Target, an ATP-dependent nuclease from Pseudomonas (possibly a single domain): MKIRKLKIKNFRGVRKLEWSLPKARIFCPIGKGDSSKSTILDAIRYAFHPQWNLTLSDSDFYQCKIDDSISIEVTIGDLVDDFCSLNKYGYYLRGWDRDALELTDEPDDHLENVLTIRFTVEKDLEPKWVVVCDRSPEGIPFEQADRNTVSVGLIVA

Starting binder, a 119-residue nanobody: EVQLLESGGGLVQPGGSLRLSCAASGRTISDFTMAWFRQAPGKERELVSEILTDGRTFYADSVKGRFTISRDNSKNTLYLQMNSLKPEDTAVYYCNAFYLSDSGFAIYWGQGTLVTVSS

The two are predicted to dock like this:
Amino acid sequence: MKIRKLKIKNFRGVRKLEWSLPKARIFCPIGKGDSSKSTILDAIRYAFHPQWNLTLSDSDFYQCKIDDSISIEVTIGDLVDDFCSLNKYGYYLRGWDRDALELTDEPDDHLENVLTIRFTVEKDLEPKWVVVCDRSPEGIPFEQADRNTVSVGLIVA
Amino acid sequence: EVQLLESGGGLVQPGGSLRLSCAASGRTISDFTMAWFRQAPGKERELVSEILTDGRTFYADSVKGRFTISRDNSKNTLYLQMNSLKPEDTAVYYCNAFYLSDSGFAIYWGQGTLVTVSS
Repeated sequence: MKIRKLKIKNFRGVRKLEWSLPKARIFCPIGKGDSSKSTILDAIRYAFHPQWNLTLSDSDFYQCKIDDSISIEVTIGDLVDDFCSLNKYGYYLRGWDRDALELTDEPDDHLENVLTIRFTVEKDLEPKWVVVCDRSPEGIPFEQADRNTVSVGLIVA
Repeated sequence: EVQLLESGGGLVQPGGSLRLSCAASGRTISDFTMAWFRQAPGKERELVSEILTDGRTFYADSVKGRFTISRDNSKNTLYLQMNSLKPEDTAVYYCNAFYLSDSGFAIYWGQGTLVTVSS
């Protein structure tokens, strides 16, 4: 499995970041270039953390503003077949155009099948993991076992 | 490229201790998220422990209080101190490194080191 797109909001020094791989397309009004590699790495680890006991604090929020929810969205491609099953995440499949570096909300025979995982933390400091798409923005739970599968199965771009 | 080499595995009795090492080469690991995973026979590979770039550590509930992850950036080495070992800790232990390169994300696995806890 490979990361295709990353969106970070309100996480540590990052107000907003959008990165489409393999080349960055960064739309960051604050923190561009000053966002540490460590913040991006920790964001990805949180999005696929296989343990529920991940501890967040006020300092993980942008400017310690706990009313501005943390949001980390990771779009993954090169999916394992099990994730594409309709009894798992198949209804949430999206299309990735590798040439345009663009995400479409519907799968297409000419596009790579991808899933978007959203990690959120609100002021209650309770982390939540969901699989989302624009058709279903509330999403469904991204299960702990499947977070472990991604953590084990991620491949160097 | 980063190469990870685990060492320190072996046969130990229940209640014993081992220290695993993961020597990295090719790049400095100071900005990495590092982890230990394990795989018992017939089981899926699972997260044991992790150390984030800010030094925060995480432990699986099954090892909490018995295992300690640490990192020595000057030696480019990750450690796992394993105390009060149990037969259920028997597995191949893998070092994992996650880092950001200029062109994307890089994930590396070691070849693993076998830990056997048996009388």

The site centers on the target's helix from K37 to Y46. The nanobody's CDR3 covers a hydrophobic patch that includes target W19, I40, L41 and I44, while CDR2 meets a more polar surface around target R12, D42, R45 and D60. Numbering is sequential along each chain and follows no antibody scheme.

Nothing here has been tested at the bench: all structures and effects on binding are model predictions. Each variant is built on the running best, initially the starting design, and compared with it.

## Two changes in CDR3

Q: What does Y99→L + G104→Y do?

A: The predicted effect is strongly negative. Binder Y99 only grazes target L41 and G104 has no steady partner, yet the variant cannot be placed reliably on the target. The contacts don't explain this, though either change might disturb the loop's shape.

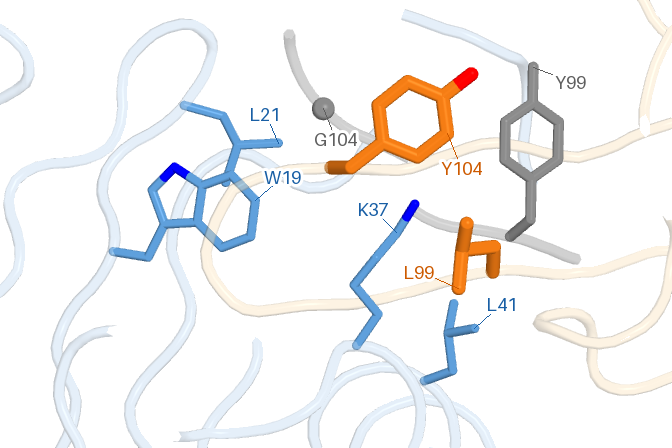
Y99→L + G104→Y laid onto the earlier pose near target W19, L21, K37 and L41, with old side chains gray, new ones orange and target residues blue. Each close-up shows one of several predicted models, with close polar atoms joined by dashes; only those that persist from model to model count as bonds in the text.

## New rings in CDR2

Q: How does E50→Y + F58→H fare?

A: It is predicted to impair binding severely. Binder E50 forms a salt bridge with target R45 and a hydrogen bond with H49, while binder F58 lies against target Y46, H49 and L54. The variant has no dependable pose. Losing the charge pair is a plausible cause, but the two changes are not separated.

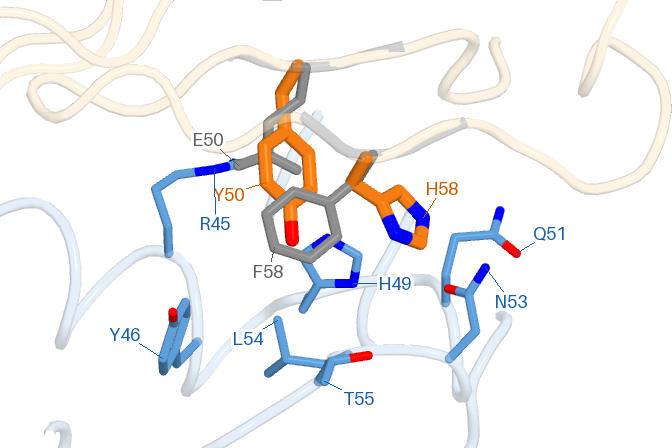
E50→Y + F58→H overlaid on the earlier pose, by target R45, Y46, H49 and L54.

## Glutamine and tryptophan

Q: What comes of L52→Q + G104→W?

A: The variant badly underperforms in silico. Binder L52 rests against target D42, R45 and Y46, G104 makes no lasting contact, and no convincing pose emerges once they change. Glutamine may pack poorly there, or tryptophan may strain a loop that relies on glycine's flexibility.

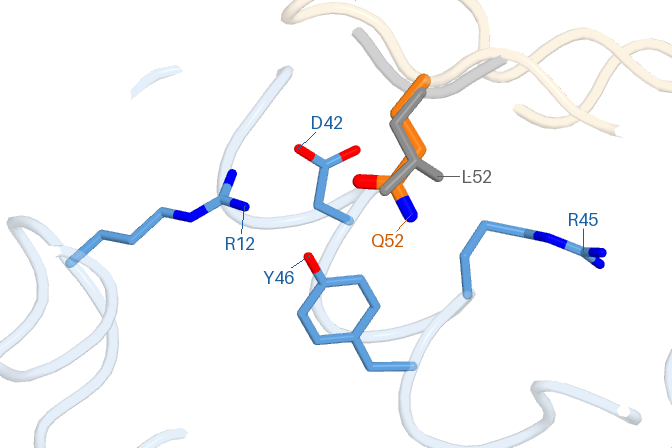
L52→Q on the earlier pose, with target R12, D42, R45 and Y46.

## Two polar replacements

Q: What about L52→N + I107→D?

A: This pair is predicted to destabilize the complex greatly. It replaces the binder's leucine beside target R45 and Y46 and its isoleucine against target L154, leaving the pose uncertain. Polar groups are costly to pull out of water, which could matter at either spot.

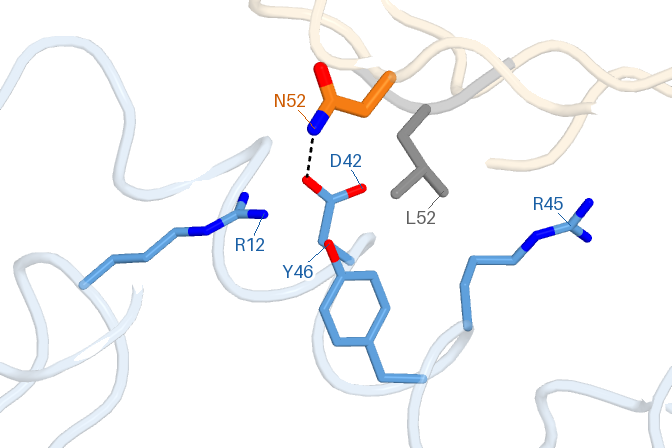
L52→N beside target R12, D42, R45 and Y46.

## A longer acid

Q: Does D54→E make a difference?

A: The predicted effect is neutral. Like the aspartate, binder E54 forms a salt bridge with target R12 and sits near the like-charged target D42. Its extra carbon adds packing against R12, but the mix of attraction and repulsion remains. The running best keeps D54.

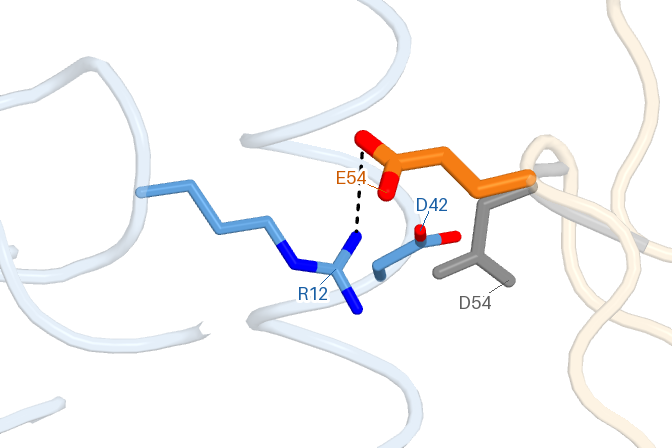
D54→E with target R12 and D42.

## Aspartate and methionine

Q: How does the complex respond to T53→D + I107→M?

A: The predicted effect is large and negative. Binder T53 touches target S38 and hydrogen-bonds to D42, while binder I107 meets target L154. The variant finds no reliable placement. An aspartate facing target D42 would probably be repelled, although the methionine may contribute too.

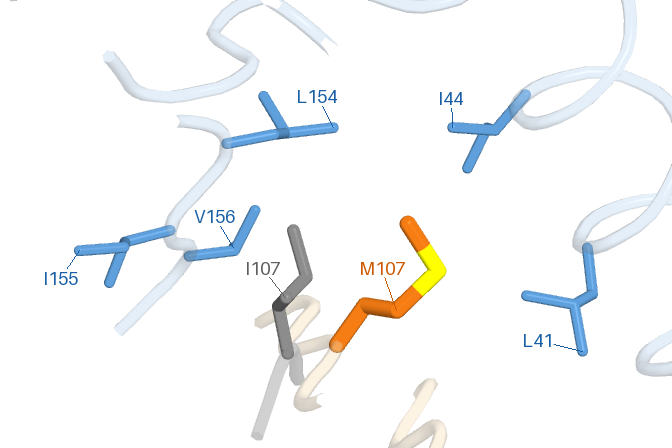
I107→M among target L41, I44, L154, I155 and V156.

## Two isoleucines

Q: What happens with T33→I + D54→I?

A: The pair is predicted to improve binding and joins the running best. In CDR1, binder T33 touches target R45, whereas I33 also reaches target L41. Binder I54 gives up the salt bridge with target R12 but packs against that residue, and no longer holds a negative charge near target D42. Elsewhere, binder F98 loses touch with target R45. Added hydrophobic contact, relieved repulsion or both could account for the gain.

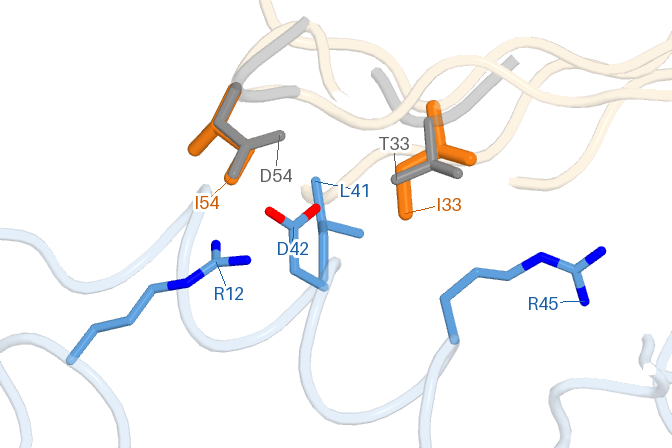
T33→I + D54→I with target R12, L41, D42 and R45.

## Moving an arginine

Q: Where does I33→R + R56→V lead?

A: It underperforms in silico by a wide margin. Binder R33 loses the contact with target L41 and puts a positive charge beside target R45. Binder V56 holds on to nothing, where R56 has a hydrogen bond to target Y46 and a salt bridge to D60. Either change could be costly.

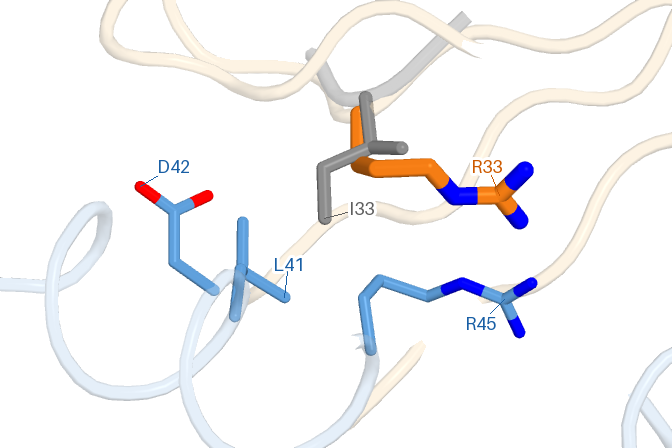
I33→R next to target L41, D42 and R45.

## Leucine and aspartate in CDR3

Q: What is the effect of F98→L + S103→D?

A: Predicted binding is about the same, and neither change is kept. Binder L98 retains the phenylalanine's contact with target L41 but not with I44, and binder position 103 stays free of steady contacts. Nearby, binder I107 picks up target I155 as binder F105 loses target V156. A smaller hydrophobic residue seems tolerable at 98.

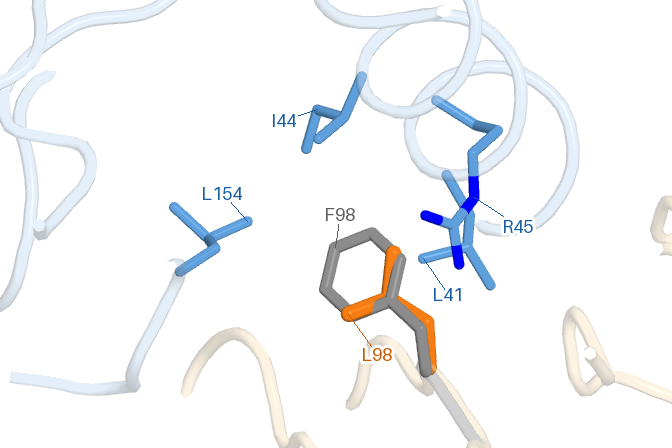
F98→L with target L41, I44, R45 and L154.

## An amide and a leucine

Q: How does E50→Q + Y99→L compare?

A: It is predicted to destabilize the complex sharply. Binder Q50 only brushes target R45 and H49, without the glutamate's salt bridge and hydrogen bond. Binder L99 grazes target L41 as the tyrosine does. The pose shifts, and binder F105 loses target V156. The missing charge is a likely cause, but Y99→L also appears in the first variant and cannot be cleared.

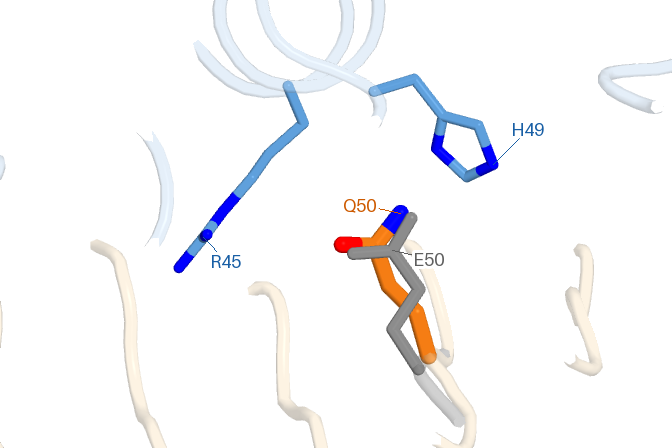
E50→Q facing target R45 and H49.

## Tryptophan at 100

Q: What does L100→W do on its own?

A: It is predicted to stabilize the complex, giving a new running best. Binder W100 keeps the leucine's contacts with target K37, I40 and L41 and adds target W19, so the broad ring probably covers the hydrophobic patch more fully. Binder T53 and R56 also gain hydrogen bonds to the target backbone at S38 and T55, respectively, while binder E50 loses its packing against target R45.

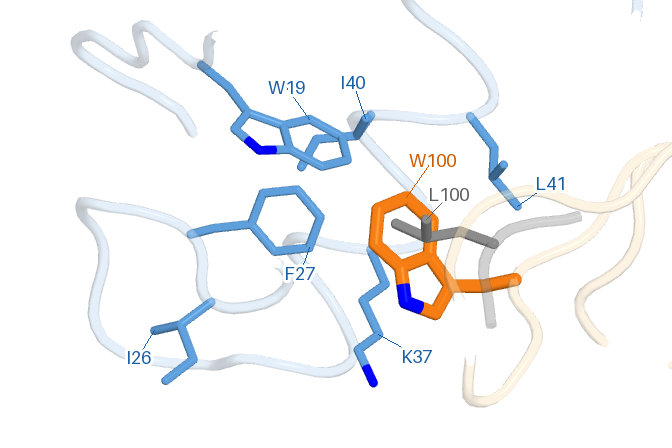
L100→W among target W19, K37, I40 and L41.

## Phenylalanine at 103

Q: And S103→F?

A: The variant performs on a par in silico and is set aside. Neither serine nor phenylalanine at this binder position engages the target steadily, so the ring apparently has little to offer. Binder I33 gains a contact with target D42, with no evident benefit.

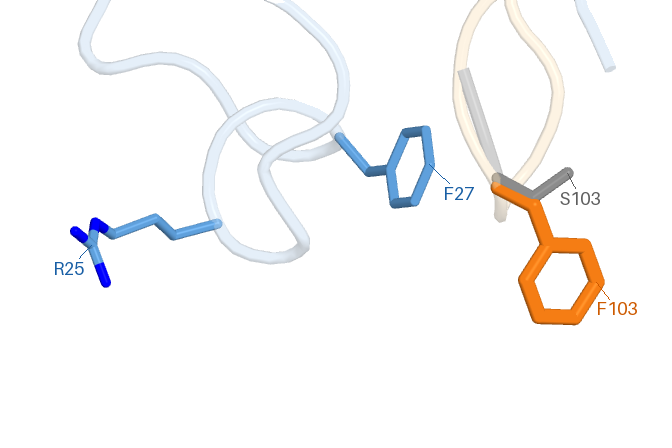
S103→F near target R25 and F27.

## Serine and leucine

Q: What follows from R56→S + W100→L?

A: These changes are predicted to impair binding heavily. Binder S56 loses the arginine's links to target Y46, T55 and D60, and binder L100 loses target W19. New contacts elsewhere, including binder F37 against target S151, do not compensate. Undoing the tryptophan probably explains part of the drop, and the lost polar links may explain the rest.

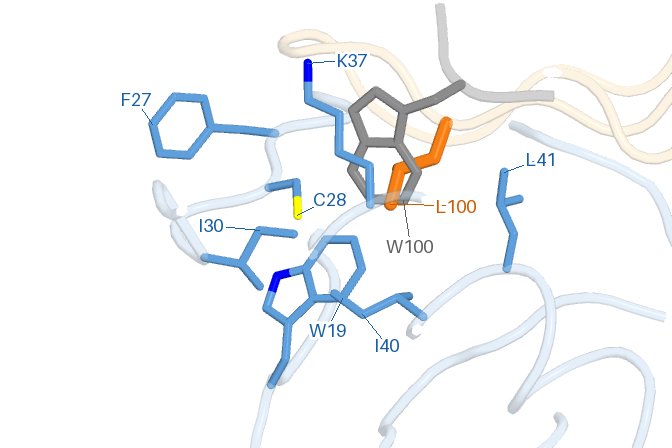
W100→L with target W19, K37, I40 and L41.

## Glutamine and valine

Q: Does S103→Q + A106→V shift the balance?

A: The predicted effect is negligible, so the running best stands. Binder Q103 is as unattached as the serine, and V106 skims target V156 just as the alanine does. Contacts elsewhere come and go, but both positions appear peripheral.

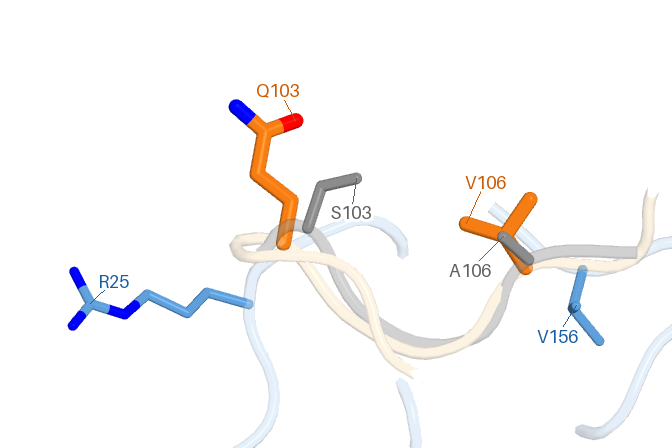
S103→Q + A106→V near target R25 and V156.

## Replacing two phenylalanines

Q: How does F58→N + F105→L turn out?

A: It outperforms the running best in silico, and both changes carry forward. Binder N58 only brushes target H49, Q51 and L54, against which F58 packs. Binder L105 keeps target W19 and V156 but gives up L21, I40, L41 and I44. Meanwhile, binder W100 gains a hydrogen bond to the backbone of target K37, and binder L52 loses target D42. A smaller neighbor may let W100 settle, but the mostly reduced contacts don't readily explain the gain.

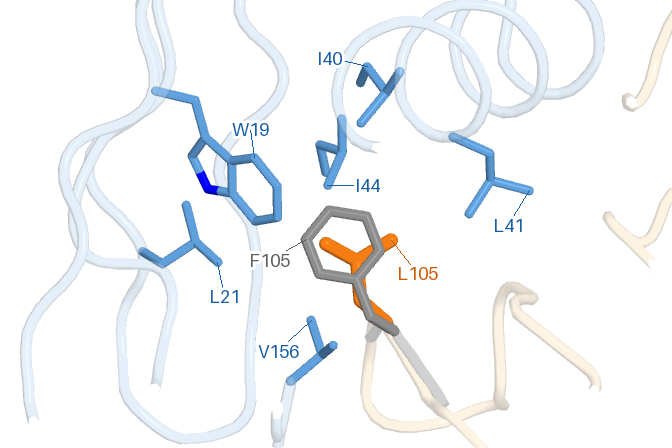
F105→L with target W19, L21, I40, L41, I44 and V156.

## Aspartate at 53

Q: What does T53→D do alone?

A: Its predicted effect is strongly negative. Binder T53 now nestles against target S38, L41 and D42, hydrogen-bonding to D42 and the backbone of S38. With aspartate, no trustworthy pose remains. This change is sufficient by itself, probably because it replaces a hydrogen-bond donor with an acid facing another acid.

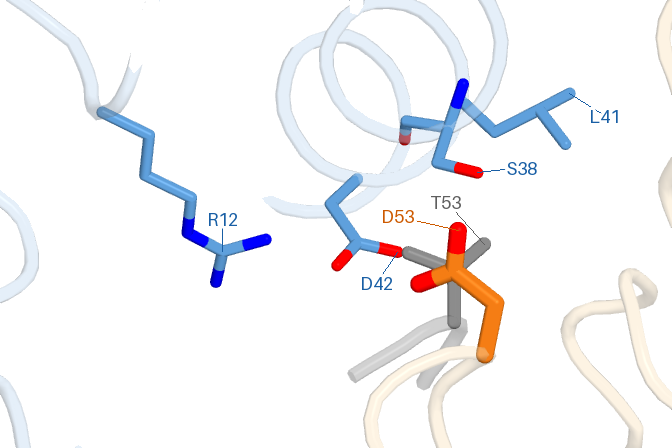
T53→D laid onto the earlier pose, by target R12, S38, L41 and D42.

## The end of CDR2

Q: What about N58→G + Y59→L?

A: Predicted binding is essentially unchanged, and the pair is not adopted. Binder G58 drops the asparagine's faint contacts with target H49, Q51 and L54, and binder L59 lacks the backbone hydrogen bond that Y59 makes to target Q51. These contacts seem to contribute little.

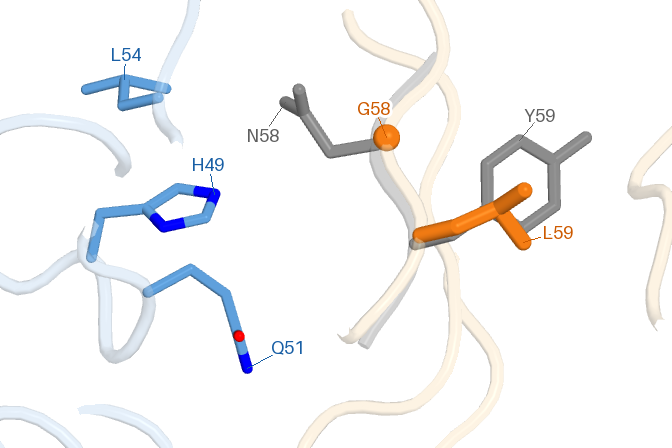
N58→G + Y59→L beside target H49, Q51 and L54.

## Arginine at 103

Q: How does S103→R fare?

A: It roughly ties in silico and is not kept. Binder S103 now lightly touches target A24 and R25. The arginine lies against target R25, and binder W100 adds target C28. Any benefit from packing may be offset by bringing two positive side chains together.

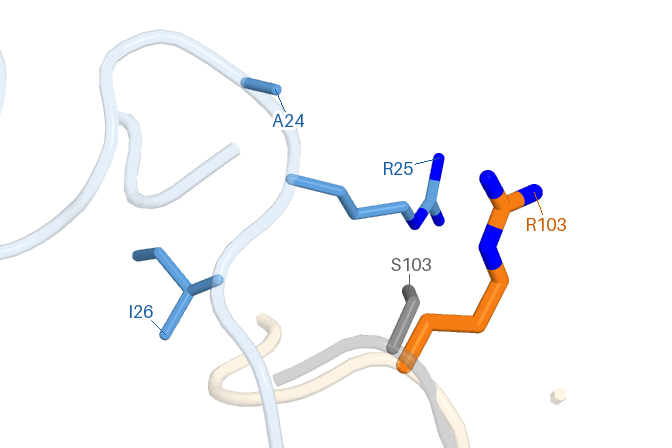
S103→R with target A24, R25 and I26.

## What this target wants

The overall best design carries T33→I + D54→I + F58→N + L100→W + F105→L. It far outperforms the start in silico, and its interface is predicted with confidence.

Final sequence: EVQLLESGGGLVQPGGSLRLSCAASGRTISDFIMAWFRQAPGKERELVSEILTIGRTNYADSVKGRFTISRDNSKNTLYLQMNSLKPEDTAVYYCNAFYWSDSGLAIYWGQGTLVTVSS

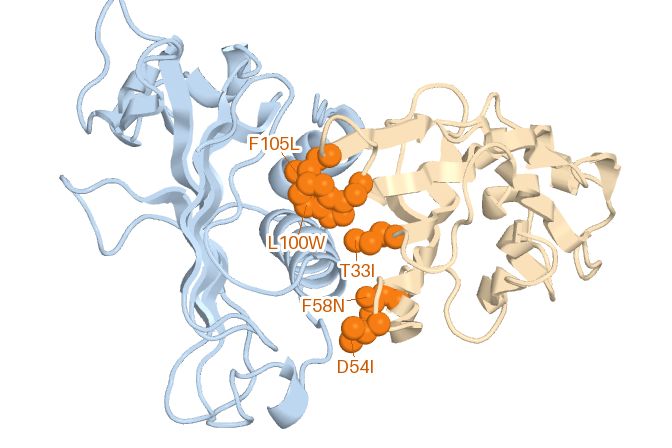
The final complex, with the target pale blue, the binder pale orange and side chains that differ from the start as orange spheres.

On the hydrophobic side of the site, the predictions favor a large aromatic at binder position 100, spanning target W19, K37, I40 and L41. This is the only gain traced to a single change. Binder F98, L105 and I107 extend the nonpolar surface, and framework F37 and W109 cover target V152.

On the polar side, they favor keeping matched partners: binder E50 with target R45 and H49, binder T53 with target S38 and D42, and binder R56 with target Y46 and D60. Aliphatic side chains at binder 33, 52 and 54 supply the packing around them. Apart from T53, these preferences are inferred from paired changes.

Binder position 103 accepts varied chemistry, and 58 and 105 need not be aromatic. The predictions argue against an acid at binder 53 and, less directly, against a positive charge at 33, an amide at 52, a neutral residue at 50, a short side chain at 56, leucine at 99 or a bulky ring in place of G104.